# Mutating a minibinder against a PilZ domain

The target is a PilZ domain protein from *Candidatus* Venteria ishoeyi. Domains of this family are best known for sensing the bacterial messenger cyclic di-GMP.

Target sequence: MTTGNTMDSTLAKERRRSKRRELLLFLPVYYQETGEVLGHLADLTPEGLMLFSQECIELGKKYALEIHIEDLRNALIYQRDADPGFNTIQMTARSRWIAINPDLYRTGFMFTDISEQALDAIEHIVESLDKLV

Starting minibinder, 81 residues: NIDEFKKQARAMLKRMKYSYRKNAKKKMPSPKYLMAVLRIHLERIARKFDLSVEEVEDFILEMLDEIREFVEEEIEKAAAQ

Backbone model:
Amino acid sequence: MTTGNTMDSTLAKERRRSKRRELLLFLPVYYQETGEVLGHLADLTPEGLMLFSQECIELGKKYALEIHIEDLRNALIYQRDADPGFNTIQMTARSRWIAINPDLYRTGFMFTDISEQALDAIEHIVESLDKLV
Amino acid sequence: NIDEFKKQARAMLKRMKYSYRKNAKKKMPSPKYLMAVLRIHLERIARKFDLSVEEVEDFILEMLDEIREFVEEEIEKAAAQ
């Protein structure tokens, strides 16, 4: 159950849970169904992701998405030599909002189905980026 | 703090070039798209160091020209193969 009712404690917890990790990378995100690139990862949290794309993504739809471990290694994020036992980080996500910028779209996704293994991999990615200073 | 901004901006450019080359076999995004992505990243870095976009605009434009030329060259190389 909730542990604290103090305003400072609650605000700090909400800020940590909702804080986006701005990814200073150019990492493909794929459709699971077709293997085609949907766009490139902009931000990542345990609750969802933001995507850069060249084409507009339909709002309110569910998408089966994945990130490839090979691409993470190519971006120098996943530097462990040990085989993690999986090749992809998979999730189902719903598109919740779209922002239009010149020459690109940004789409916010909320995860609707994601495994504990995938969430652990996401946390590893976020921690690795903190070390890239 | 402008020196720190420039250092991280150049690192970001280097990472984008590297990722583009490694992942381009799957799709070759346009120069304008890469420029737009880089601009967003550079503005994020500027905010991290409490710099206004106006303070770093000339540097950002230089970096955008650099990524545009890089992407155009990579597309040309792929078309020649």

The site spans a greasy target loop containing Leu24, Leu25 and Phe26, and neighboring strands carrying His40, Phe52 and Leu104, with polar residues around the rim. The binder approaches with two helices and their connecting loop.

Every structure here is modelled, and every effect on binding comes from a computed score rather than an experiment. Each mutant is built on and compared with the best design so far, called the reference.

## Tyrosine 33 to glutamine

This mutant is a far poorer predicted binder. In the binder's second helix, Tyr33 lies against the target's Phe26, His40, Phe52, Ser53, Gln54 and Leu104, and hydrogen bonds to His40 and the Phe52 backbone. With glutamine, no reliable complex emerges. An amide can hydrogen bond, but probably cannot replace the ring's reach and broad surface.

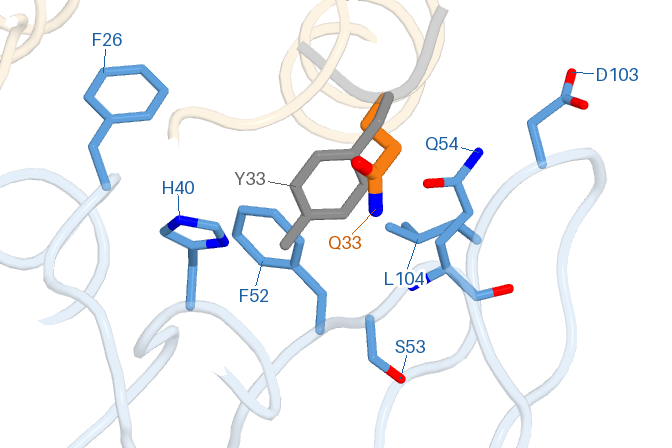
Binder tyrosine 33 (old side chain, gray) to glutamine (new, orange), with target residues including Phe26, His40 and Phe52 in blue. Throughout, dashed lines are the polar contacts of just the one model drawn; the text goes by what most predictions agree on, which may be fewer bonds.

## Asparagine 23 to leucine

Predicted affinity holds steady. Leucine rests on the target's Pro28 as asparagine did, so this first-helix position gains no partner, while binder Met16 and Val37 slip off target Phe26.

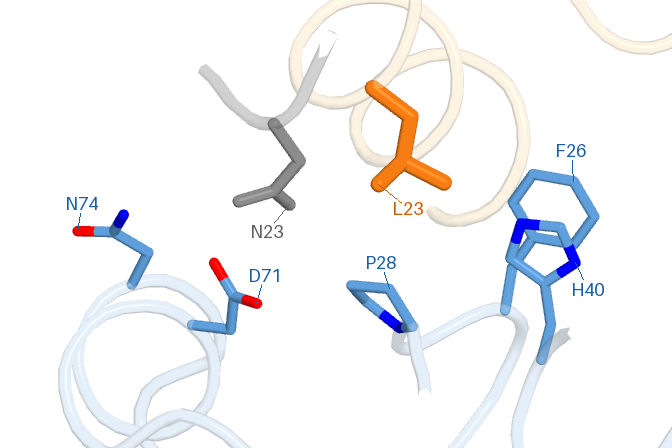
Binder asparagine 23 to leucine, with target Phe26, Pro28 and His40.

## Asparagine 23 to glutamate, methionine 35 to arginine, histidine 41 to phenylalanine

The triple mutant is superior by the score and becomes the reference. Binder Glu23 trades target Pro28 for Val37 and His40, hydrogen bonding to the histidine. Binder His41 touched target Leu24 and hydrogen bonded to the Leu25 backbone; Phe41 gives up that bond and nestles among Leu23, Leu24, Leu25, Phe26 and Phe52, surroundings that suit a nonpolar ring. Neither residue at binder position 35 makes lasting contact.

The pose also shifts. Binder Lys22 leaves target Asn74 for salt bridges with Glu70 and Asp71, and binder Tyr33 loses touch with target Phe26. With so much changing together, no single mutation can take the credit.

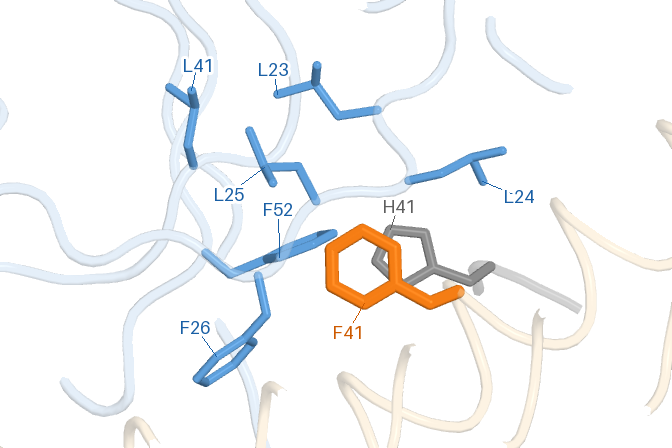
Binder histidine 41 to phenylalanine, with target Leu23 through Phe26 and Phe52.

## Lysine 48 to arginine

The score is essentially unchanged. Binder Lys48, in the second helix, touches target Leu24 and Val133 and sits near the like-charged Arg21. Arginine is no longer close to that charge, but keeps both the packing partners and its own positive charge.

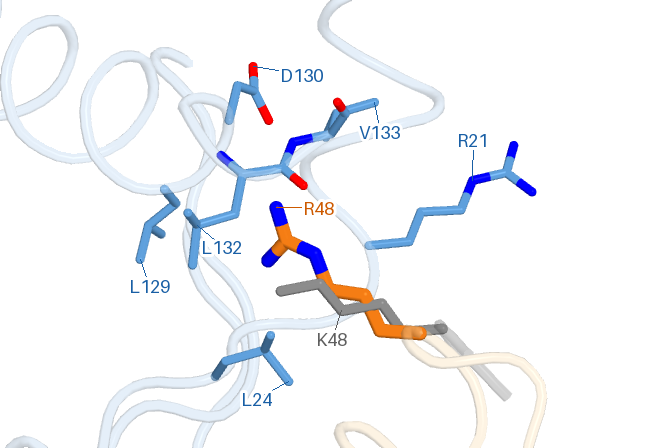
Binder lysine 48 to arginine, with target Arg21, Leu24 and Val133.

## Methionine 12 to phenylalanine

This mutant ties with the reference. From the binder's first helix, Met12 covers target Leu24 and Phe26. The ring adds Leu25, but binder Phe41 loses target Phe26, so the packing may simply be redistributed.

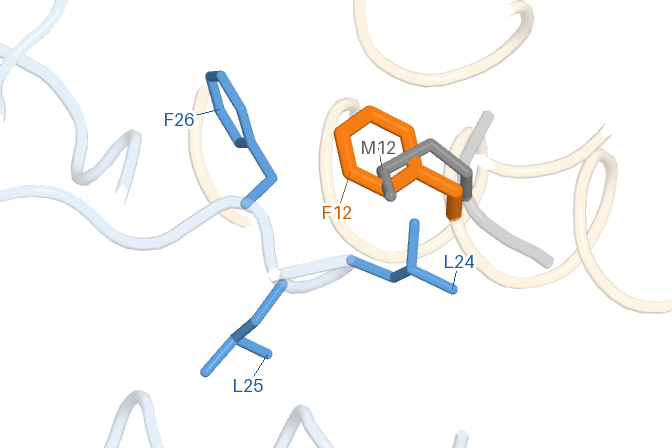
Binder methionine 12 to phenylalanine, with target Leu24, Leu25 and Phe26.

## Tyrosine 33 to glutamine, on the triple mutant

Predicted affinity falls steeply. In this reference, binder Tyr33 still hydrogen bonds to target His40 and the Phe52 backbone, and glutamine again leaves no dependable pose. The contacts gained elsewhere evidently cannot compensate.

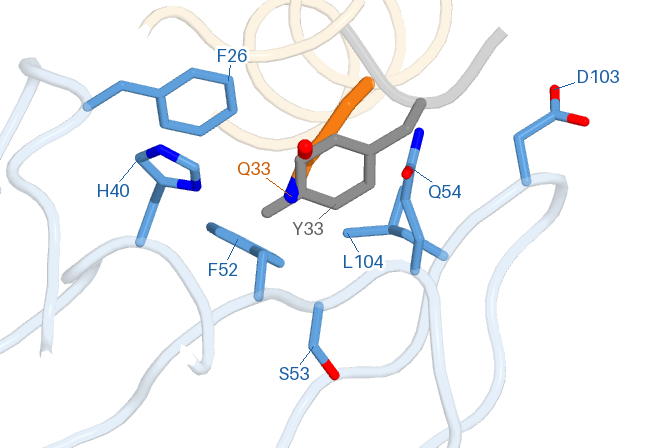
Binder tyrosine 33 to glutamine, with target His40, Phe52, Gln54 and Leu104.

## Leucine 34 to lysine

The lysine mutant is far inferior by the score. Binder Leu34, in the second helix, leans on target Phe26, and without it the model cannot place the binder confidently. Burying a charge beside that ring is probably costly, although disturbed packing between the binder's own helices could also contribute.

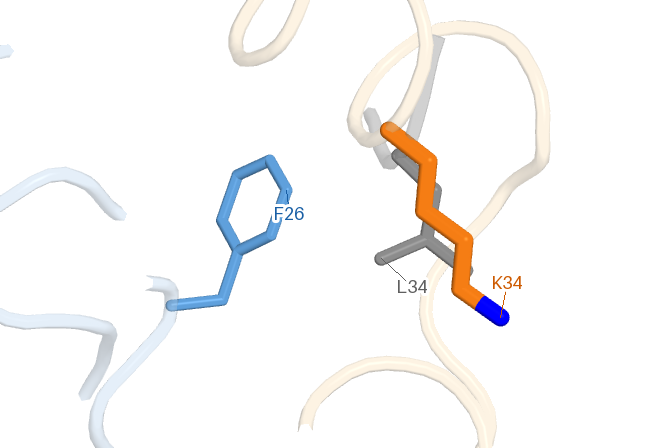
Binder leucine 34 to lysine, with target Phe26.

## Phenylalanine 41 to isoleucine

Predicted affinity barely moves. Of the ring's partners in the target's greasy loop and at Phe52, isoleucine keeps only Leu24, and binder Met12 loses its own hold on that residue. The contacts do not explain this tolerance, but it cautions against crediting the ring for the triple mutant's gain.

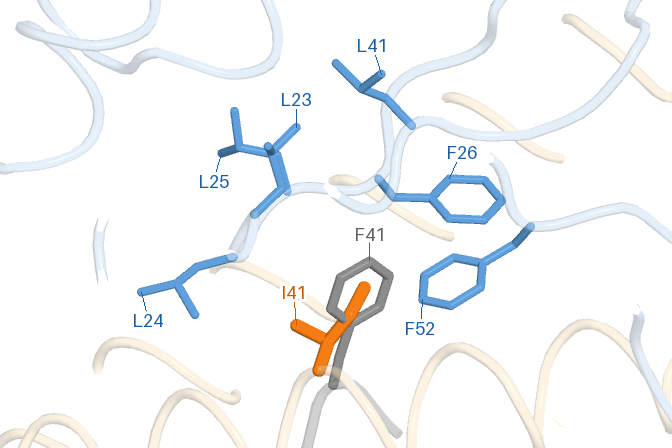
Binder phenylalanine 41 to isoleucine, with target Leu23 through Phe26 and Phe52.

## Tyrosine 33 to valine

Valine makes a much poorer predicted binder, with no trustworthy pose. It is short and cannot form tyrosine's hydrogen bonds to target His40 and Phe52. Taken with glutamine, this suggests that neither polarity nor greasiness alone suffices.

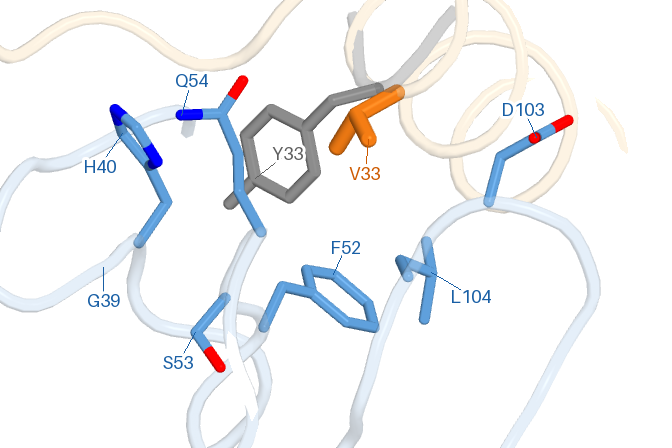
Binder tyrosine 33 to valine, overlaid on the reference pose, with target His40, Phe52 and Leu104.

## Methionine 12 to valine, serine 19 to alanine, lysine 32 to alanine

Together these leave predicted affinity level. Binder Val12 only grazes target Leu24 and gives up Phe26, while Ala19 and Ala32 keep their predecessors' contacts with target Phe26 and Asp103, respectively. Binder Tyr33 regains target Phe26 and binder Arg44 pairs with target Glu22, perhaps offsetting the lost bulk.

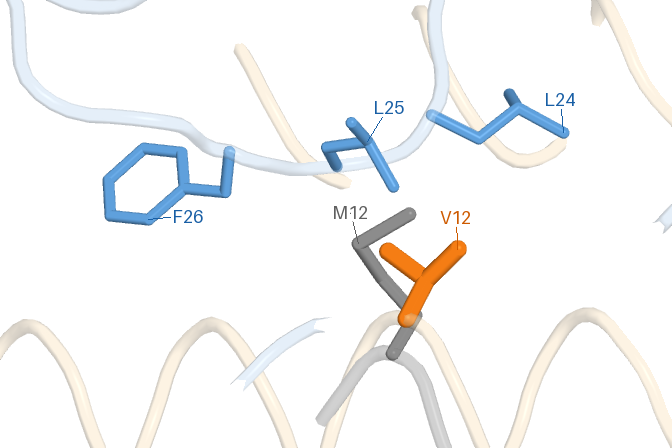
Binder methionine 12 to valine, with target Leu24, Leu25 and Phe26.

## Glutamine 8 to arginine

This is an equally good predicted binder. Early in the binder's first helix, Gln8 just brushes target Leu24. The longer arginine hydrogen bonds to the target's Leu132 backbone, while binder Lys48 leaves target Leu24. Such a peripheral bond may offer little over bonding to water.

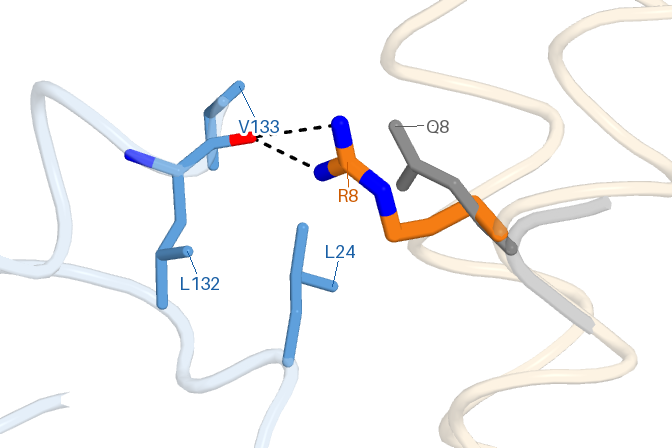
Binder glutamine 8 to arginine, with target Leu24, Leu132 and Val133.

## Valine 37 to alanine

The score shows no real difference. Binder Val37, in the second helix, touches target Phe26 and Phe52; alanine keeps only Phe52. Binder Lys22 loses its bridge to target Glu70, but binder Ile40 reaches target Leu104, suggesting that neighbors can adjust around a smaller side chain.

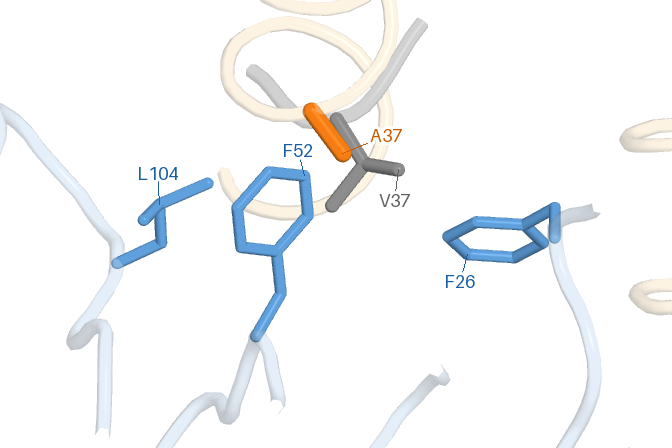
Binder valine 37 to alanine, with target Phe26, Phe52 and Leu104.

## Methionine 16 to leucine, tyrosine 33 to arginine, phenylalanine 41 to threonine

Predicted affinity drops sharply, and no convincing complex forms. The mutations alter binder Met16, which lay on target Phe26, and remove both rings that met target Phe52. Losing Tyr33 is a plausible cause, given the single mutants, but these effects cannot be separated.

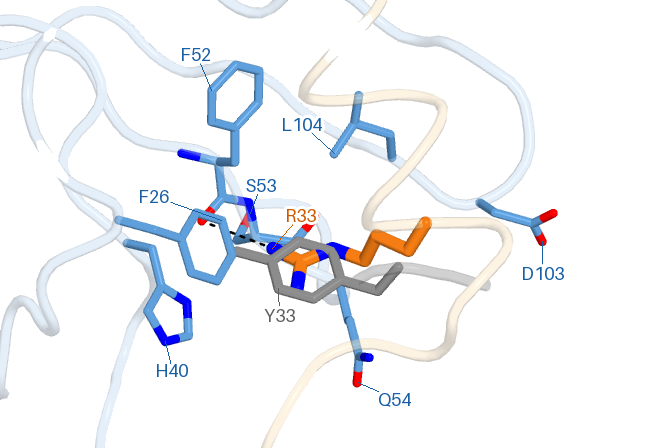
Binder tyrosine 33 to arginine, with target His40, Phe52 and Asp103.

## Serine 30 to glycine, tyrosine 33 to histidine, phenylalanine 41 to methionine

This combination is greatly inferior by the score. In the binder's loop, Gly30 loses serine's hydrogen bonds to target Gln54. Binder His33 still touches target Ser53 and Gln54, but hydrogen bonds to the Asp103 backbone instead of His40 and Phe52. Binder Met41 retains target Leu24, Leu25 and Phe52.

Salt bridges to target Glu22 and Glu70 also disappear. The smaller ring may be unable to span tyrosine's site, though the other mutations could share the blame.

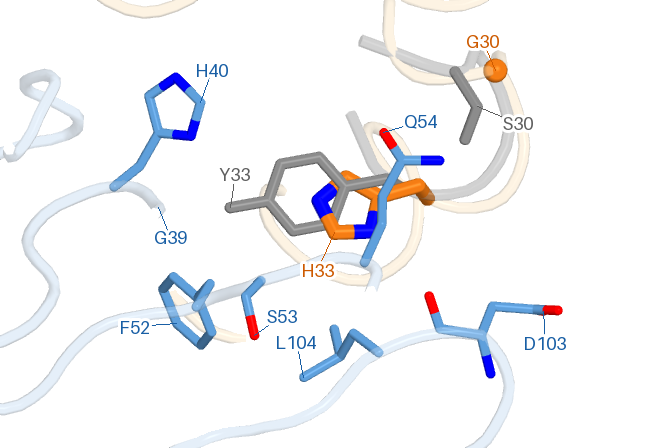
Binder tyrosine 33 to histidine and serine 30 to glycine, with target His40, Phe52, Gln54 and Asp103.

## Proline 29 to phenylalanine

The mutant is a better predicted binder and becomes the reference. From the binder's loop, Pro29 scarcely reached target Gln54, whereas phenylalanine spreads over target Val37, His40 and Gln54. Covering this surface beside the Tyr33 site probably explains the gain, which comes even as binder Phe41 loses target Leu23 and binder Lys48 loses target Val133.

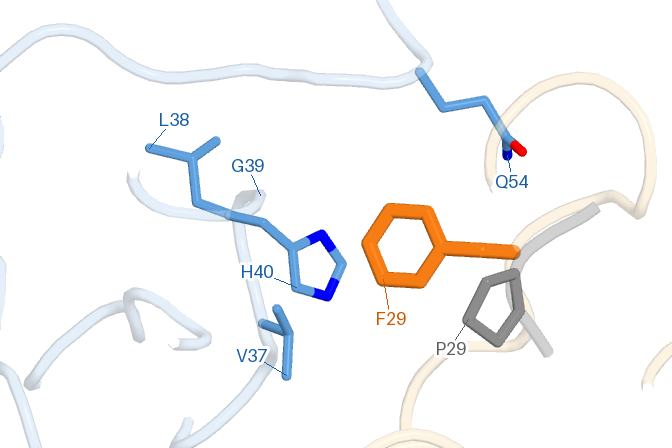
Binder proline 29 to phenylalanine, with target Val37, His40 and Gln54.

## Lysine 48 to valine

Predicted affinity stays put. Valine hardly reaches target Leu24, where lysine packed, while binder Tyr18 hydrogen bonds to target Asn74 and binder Arg44 pairs with target Glu22. Neither length nor charge seems essential at this edge.

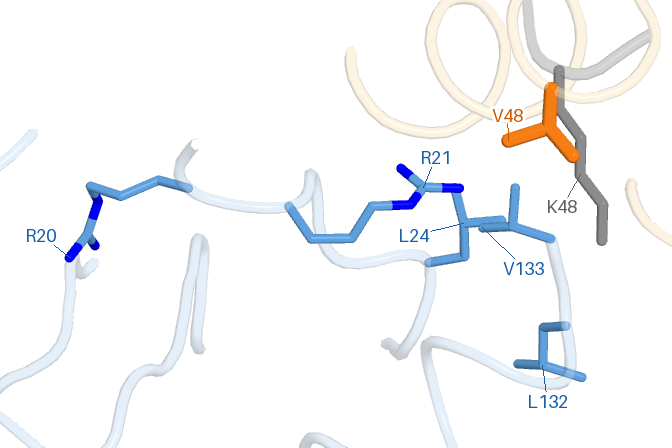
Binder lysine 48 to valine, with target Arg21, Leu24 and Val133.

## Alanine 36 to aspartate

By the score, the two are comparable. In the binder's second helix, aspartate gives up alanine's contact with target Leu104 and sits near the like-charged Asp103. Binder Lys32 now forms a salt bridge with that target residue, possibly cancelling the repulsion.

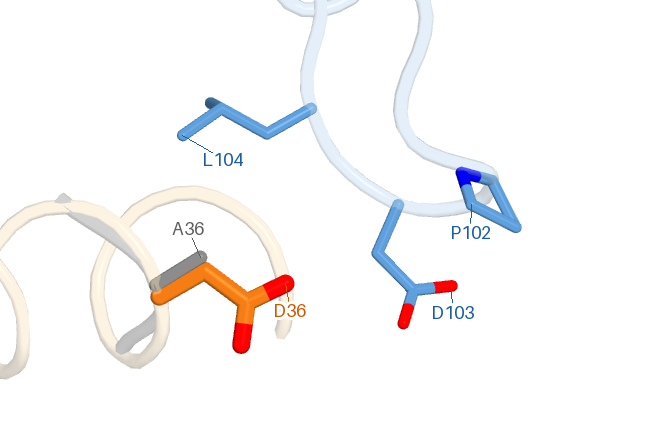
Binder alanine 36 to aspartate, with target Pro102, Asp103 and Leu104.

## Glutamate 23 to leucine, lysine 32 to arginine, lysine 48 to phenylalanine

Predicted affinity neither rises nor falls appreciably. Binder Leu23 keeps target Pro28 and Val37 and adds Tyr30, but loses glutamate's bond to His40. Binder Arg32 adds a salt bridge to its contact with target Asp103, and binder Phe48 trades target Leu24 for Val133. These exchanges may balance, or each may matter little.

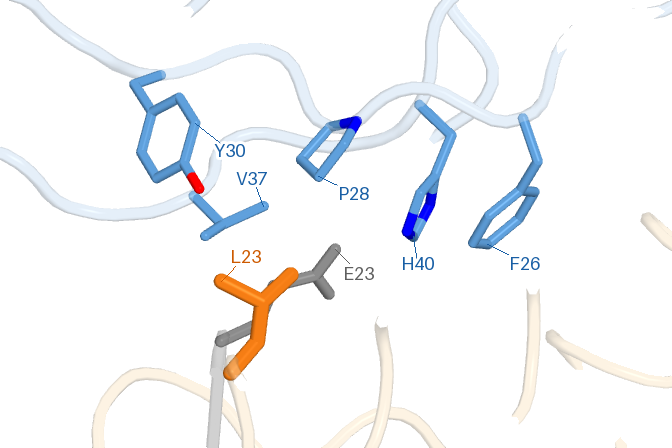
Binder glutamate 23 to leucine, with target Pro28, Tyr30, Val37 and His40.

## The final design

The best design carries asparagine 23 to glutamate, proline 29 to phenylalanine, methionine 35 to arginine and histidine 41 to phenylalanine. It is a far better predicted binder than the start, with a confidently modelled interface.

Final sequence: NIDEFKKQARAMLKRMKYSYRKEAKKKMFSPKYLRAVLRIFLERIARKFDLSVEEVEDFILEMLDEIREFVEEEIEKAAAQ

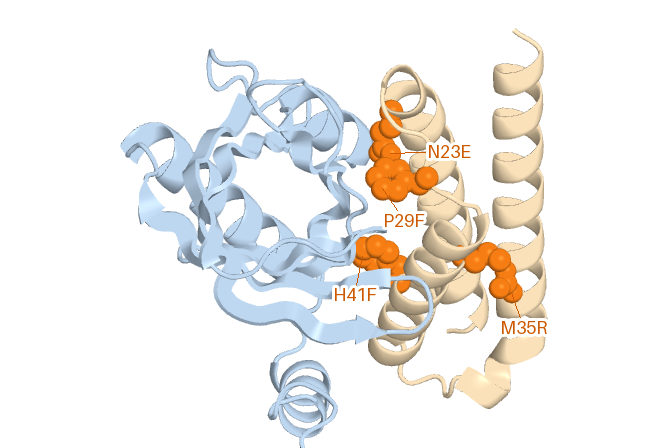
The final complex, with the target pale blue, the binder pale orange and the mutated side chains as orange spheres.

## What this target wants

The predictions favor tyrosine at binder position 33, packed between target His40, Phe52 and Leu104 and hydrogen bonded to His40 and the Phe52 backbone. Beside it, they favor phenylalanine at binder position 29, covering target Val37, His40 and Gln54. The best model also has binder Glu23 bonded to target His40 and Ser30 to Gln54, though neither is shown to be essential.

Around the target's Leu24 to Phe26 loop and Phe52, the models favor nonpolar side chains at binder positions 12, 34, 37 and 41, with latitude in size at all but 34, where only lysine was tried as a replacement. Binder positions 8, 32, 36 and 48 appear permissive, and added polar contacts there bring no clear predicted gain. The changes to avoid are replacing Tyr33, which fares badly in every mutant that does so, and putting a charge such as lysine at position 34.